Shaping a minibinder against a Pseudoalteromonas orphan protein

A leucine on a helix sits at the heart of this site on the target, an orphan protein from Pseudoalteromonas. Around it lie a valine, a tyrosine and a phenylalanine, with acidic residues toward either end. Every statement about structure or binding here comes from computation, not from measurement.

Target sequence: MNQAVLFNDDVSFDAQLQQLTFSAMANGQLIQCVIELTNFKLANKNEALVYFQLYKFDYEELAEQLIEDEEYDDNGLIVITQEF

Starting binder, 93 residues: NEEEEEEELEELRGMTIEELEKKLAQKKAQLENGYIWREESEREFEEKLENASPEEREEVIAEYISIDGLYVMPIKAFEEKIKHLLLVLAEKQ

In silico complex, binder last:
Amino acid sequence: MNQAVLFNDDVSFDAQLQQLTFSAMANGQLIQCVIELTNFKLANKNEALVYFQLYKFDYEELAEQLIEDEEYDDNGLIVITQEF
Amino acid sequence: NEEEEEEELEELRGMTIEELEKKLAQKKAQLENGYIWREESEREFEEKLENASPEEREEVIAEYISIDGLYVMPIKAFEEKIKHLLLVLAEKQ
């Protein structure tokens, strides 16, 4: 509960995969977080950046909970499928 | 439209006061964050424009208008959701 998770403000967008990726530091480890979008499509990098900025705290809260619960996928990533 | 608005209000009326207050806090944070980033986008534009060559000015302006336009509808949606949450909370108290 009191483990610090620090987010790096390094979001990137893959338009073909419709994924946003950002990273966090927890316990000296660099952790990659991936947002997978299925219900809508972001047209370009600017649209994706605005979307992430609008929901940044929500996504960081979700990522922090998943990291705390050790919910890594088979590749060691935190995968978030929640959409807003 | 009024039909979509009534459907949203009925959904909210099905929630407890605790659920509504949590959702209200979330939406307020999203709206405040929206305002902050929109203002930051404007500040970045002003700096870019000040440093732009004559050849770059039209592109810098067009980019800003496009980005700023992406904030408009989501911010309005956050504002409307907050109004609806406050209305329903008032009805339950």

In the starting model, the binder's third helix lays Leu70, Tyr71, Pro74 and Phe78 along the target's Val50, Leu54 and Tyr55. From its second helix, Gln26 and Gln30 hydrogen-bond to the target's Asp58. Each mutant is made from the incumbent, the best binder so far, and compared with it.

Problem. Do Q30Y and L70F together help or hurt?

Solution. They are predicted to hurt badly. The binder's Gln30 had hydrogen-bonded to target Asp58 and leaned on Tyr55, while its Leu70 lay against target Asn46, Glu47 and Val50. The mutant cannot be placed reliably on the target. The larger rings may not fit, but neither mutation can be blamed alone.

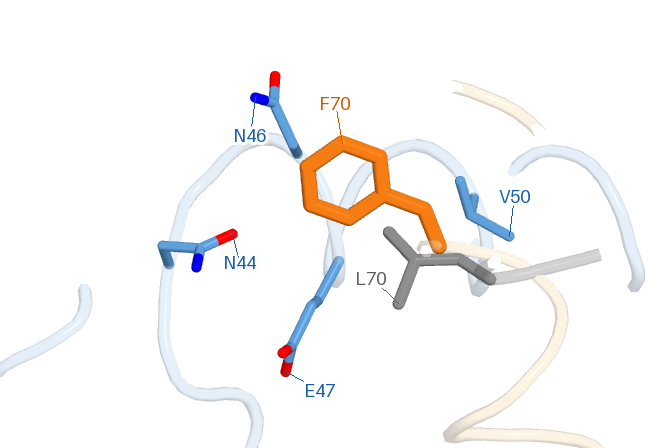
L70F is shown by target Asn46, Glu47 and Val50, with the old side chain gray, the new one orange and target residues blue. Each close-up shows one of several predicted models, with close polar atoms joined by dashes; the text goes by what most predictions agree on, which may be fewer bonds.

Problem. Would L87M make the binder hold the target any differently?

Solution. Yes, more strongly in the prediction. Neither side chain at this third-helix position keeps contact with the target, although the binder's Gln26 now rests against target Phe57. Any benefit is probably indirect, perhaps through how the helices settle together. L87M is carried forward.

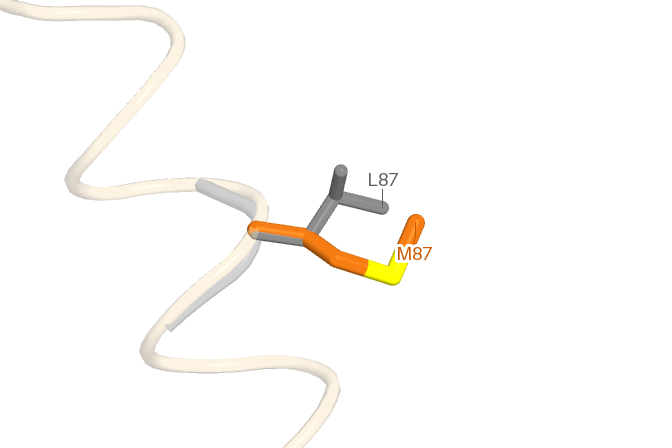
L87M is shown with the old binder laid onto the new pose and no target residue near enough to draw.

Problem. Does Q26M reduce affinity?

Solution. Yes, predicted affinity decreases. Both glutamine and methionine reach target Phe57 from the binder's second helix, so the contacts do not explain the loss.

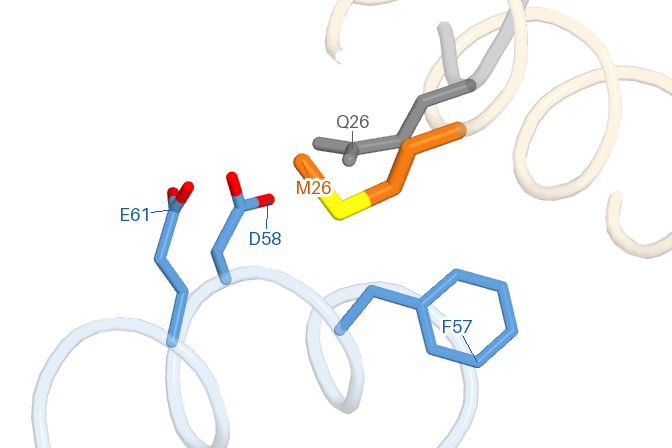
Q26M is shown beside target Phe57, Asp58 and Glu61.

Problem. Do Q26L and K27R together improve binding?

Solution. No, they make modelled binding worse. The binder's Leu26 still meets target Phe57, and its neighbor Arg27 preserves the salt bridge that lysine made with target Asp58. With both contacts intact, the cause is unclear and could lie with either mutation.

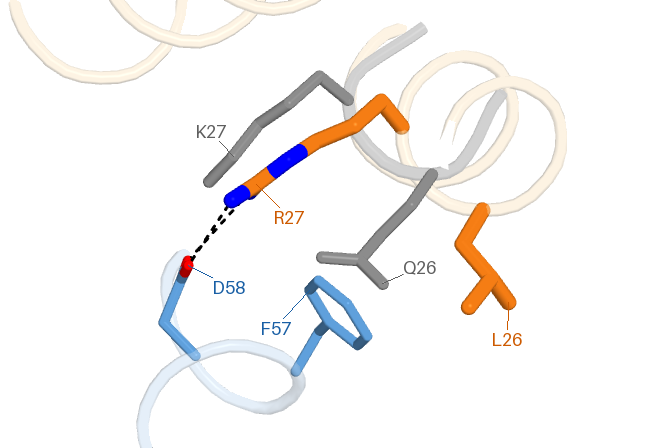
Q26L and K27R are shown with target Phe57 and Asp58.

Problem. If we make E63P, do we lose affinity?

Solution. Yes, computed affinity falls sharply. The binder's Glu63 only grazes target Asn46, yet the mutant has no dependable bound arrangement. Proline lacks a backbone amide hydrogen and may distort the third helix here, just ahead of its binding face.

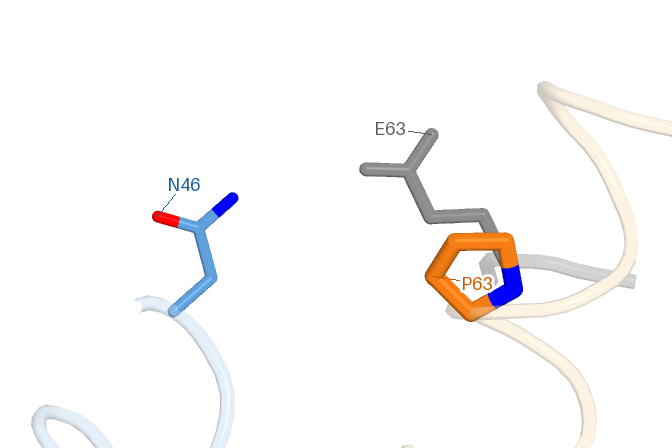
E63P is shown near target Asn46, with the mutant laid onto the earlier design's pose.

Problem. Does W37I help or hurt?

Solution. It hurts predicted binding. Like tryptophan, isoleucine at this second-helix position touches target Gln53 and Leu54, but the salt bridge between binder Lys23 and target Glu61 disappears. The new packing may shift the helix.

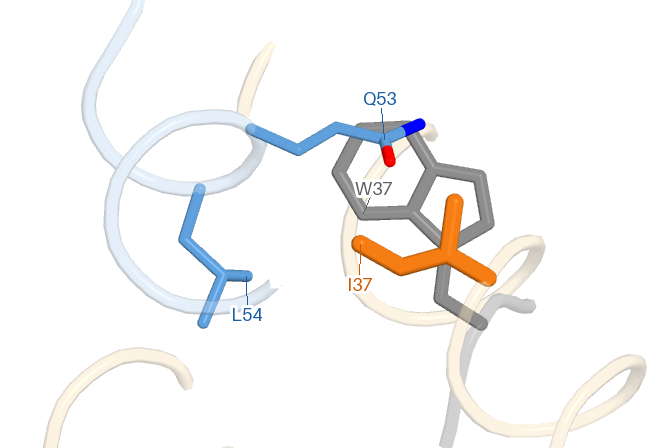
W37I is shown against target Gln53 and Leu54.

Problem. Would Q26Y change how the incumbent binds?

Solution. Yes, it is expected to bind far more weakly. Tyrosine keeps glutamine's contact with target Phe57. A rigid ring may be too bulky here, though the contacts alone do not show that.

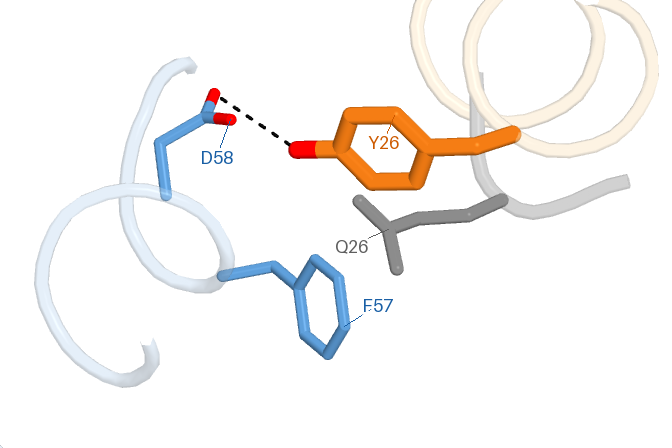
Q26Y is shown beside target Phe57 and Asp58.

Problem. Does W37T reduce affinity?

Solution. No, computed affinity seems steady. Threonine gives up tryptophan's contacts with target Gln53 and Leu54, which suggests they are dispensable. Isoleucine kept them and did worse, so touching the target is no guarantee of benefit. The incumbent retains Trp37.

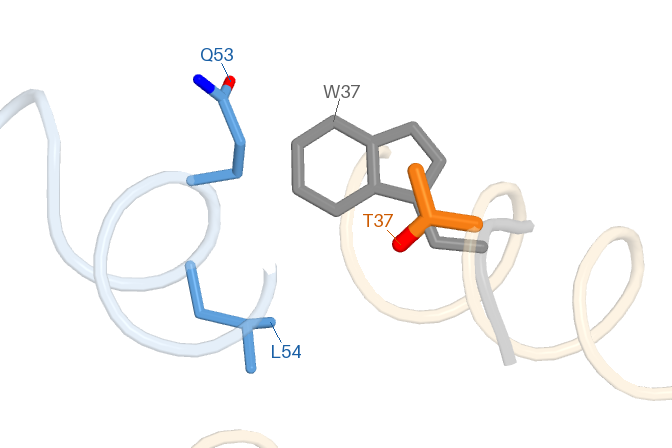
W37T is shown with target Gln53 and Leu54.

Problem. Does P74S improve binding?

Solution. Yes, modelled binding improves. Serine sits against target Leu54 and Tyr55 as proline did, and the binder's Glu63 gains a hydrogen bond to target Asn46. Removing a proline from inside the third helix plausibly lets it lie better along the site. P74S is carried forward.

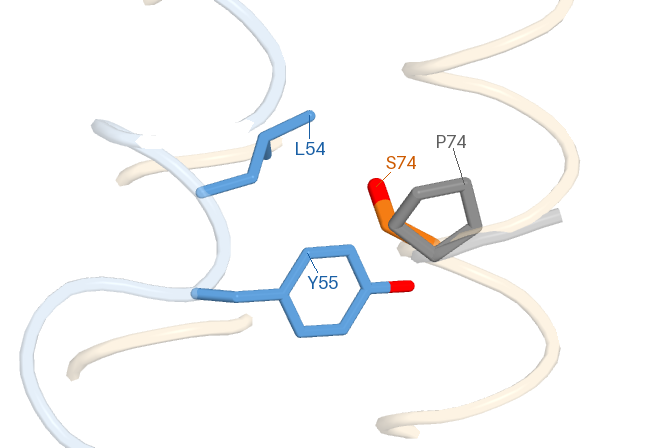
P74S is shown against target Leu54 and Tyr55.

Problem. If we make Q26M and S74A, do we lose affinity?

Solution. No, we are predicted to gain it. The binder's Met26 keeps the contact with target Phe57, and its Ala74 keeps those with target Leu54 and Tyr55. Alanine favors helices and suits a nonpolar surface. Since Q26M hurt earlier, S74A is the likelier contributor, but it is not tested alone and the background has changed. Both mutations join the incumbent.

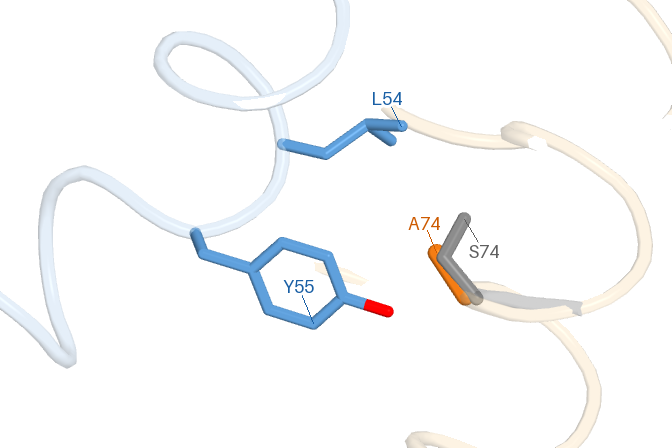
S74A is shown against target Leu54 and Tyr55.

Problem. Does Q30L help or hurt?

Solution. It hurts greatly in the prediction. Leucine still touches target Phe57 but cannot replace glutamine's hydrogen bond to target Asp58, probably leaving that carboxylate short of a partner. Elsewhere, binder Ile67 loses contact with target Glu47, and a new hydrogen bond from binder Tyr71 to target Gln53 does not compensate.

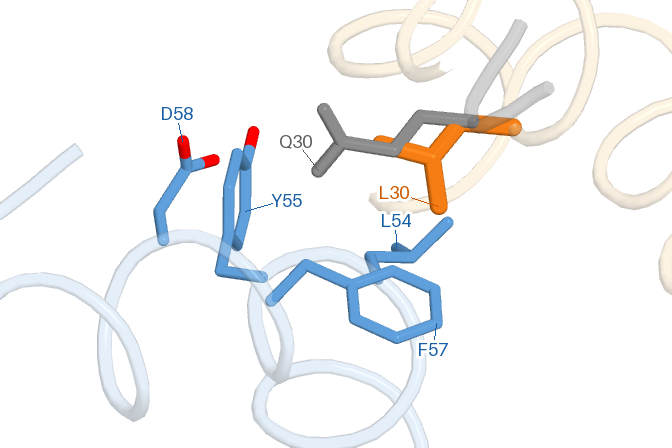
Q30L is shown among target Leu54, Tyr55, Phe57 and Asp58.

Problem. Would M26I leave the binder binding any differently?

Solution. No, essentially no differently as modelled. Isoleucine takes over methionine's nonpolar contact with target Phe57. The binder's Gln30 and Ile67 stop packing against target Phe57 and Glu47, respectively, at no evident net cost. The incumbent keeps Met26.

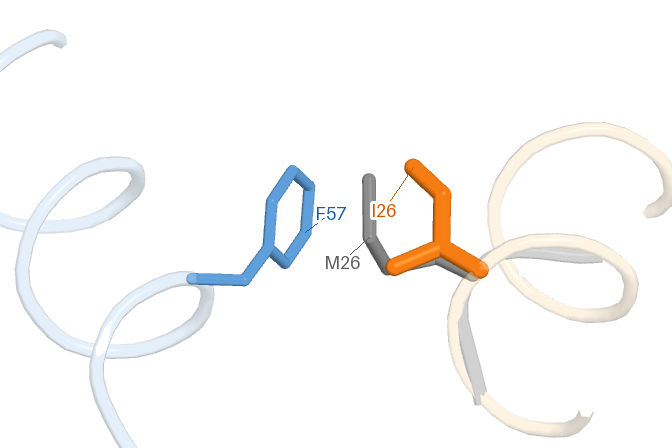
M26I is shown beside target Phe57.

Problem. Does F78Q reduce affinity?

Solution. Yes, predicted affinity drops steeply. The phenylalanine on the binder's third helix covers target Leu54 and Tyr55, whereas glutamine only brushes Leu54. Binder Ile67 also loses contact with target Val50. A polar amide seems a poor substitute for the ring on this hydrophobic patch.

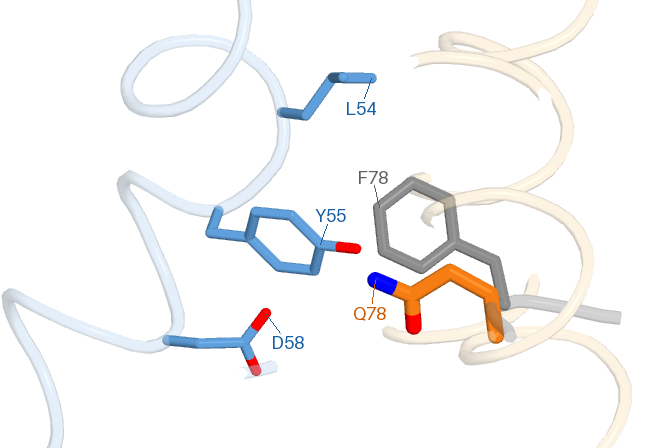
F78Q is shown with target Leu54, Tyr55 and Asp58.

Problem. Does Y71F improve binding?

Solution. No, the computed effect is roughly neutral. Both rings lie against target Val50 and Leu54, so the hydroxyl appears to add little. The incumbent keeps Tyr71.

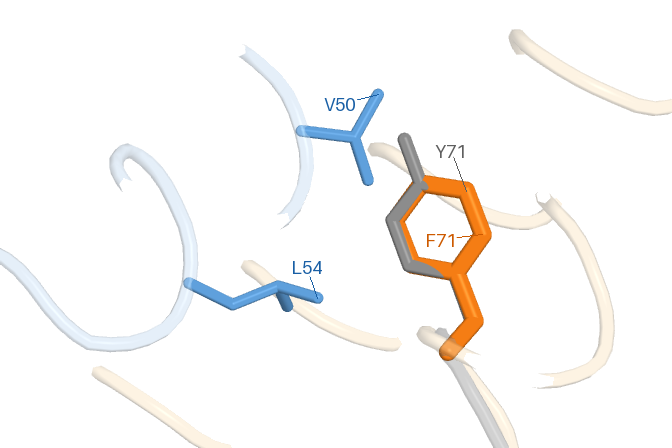
Y71F is shown against target Val50 and Leu54.

Problem. If we make E21Q, do we lose affinity?

Solution. No, predicted affinity is kept. Neither side chain at this second-helix position makes lasting contact with the target, which probably explains why removing the charge matters little. The mutation is not adopted.

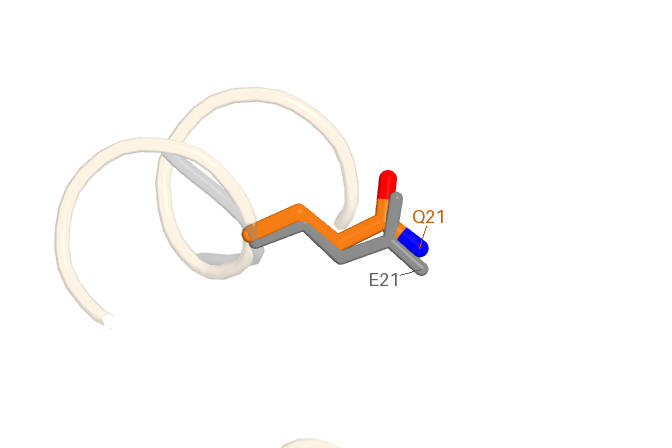
E21Q is shown with no target residue near enough to draw.

Problem. Does F78N help or hurt?

Solution. It hurts modelled binding. Short, polar asparagine loses the ring's contacts with target Leu54 and Tyr55, presumably leaving that patch uncovered. The contacts do not explain why it costs less than glutamine.

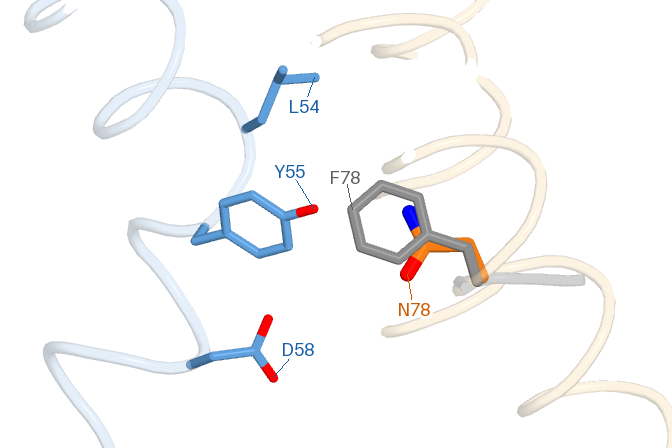
F78N is shown with target Leu54, Tyr55 and Asp58.

The best design overall carries Q26M, P74A and L87M. It is predicted to bind far better than the starting binder, and its interface is modelled with confidence.

Final sequence: NEEEEEEELEELRGMTIEELEKKLAMKKAQLENGYIWREESEREFEEKLENASPEEREEVIAEYISIDGLYVMAIKAFEEKIKHLLMVLAEKQ

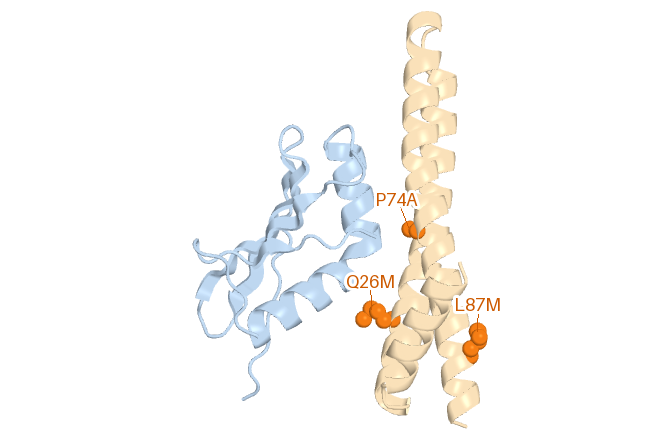
The final complex is shown with the target pale blue, the binder pale orange and side chains that differ from the start as orange spheres.

The predictions favor a binder helix that presents a nonpolar face to the target's Val50, Leu54 and Tyr55. The binder's Ile67 and Leu70 supply aliphatic contacts, position 71 accepts tyrosine or phenylalanine, position 74 suits a small residue such as alanine, and position 78 does best with its hydrophobic ring. Alongside, binder Glu63 and Ser66 hydrogen-bond to target Asn46 and Glu47.

On the second helix, they favor polar partners for the target's acids: binder Gln30 and Lys27 for Asp58, and binder Lys23 for Glu61. In the final background, methionine or isoleucine at position 26 serves against target Phe57. They argue against polar amides at binder position 78, losing the hydrogen bond at 30, tyrosine at 26, isoleucine at 37, and proline at 63 or 74.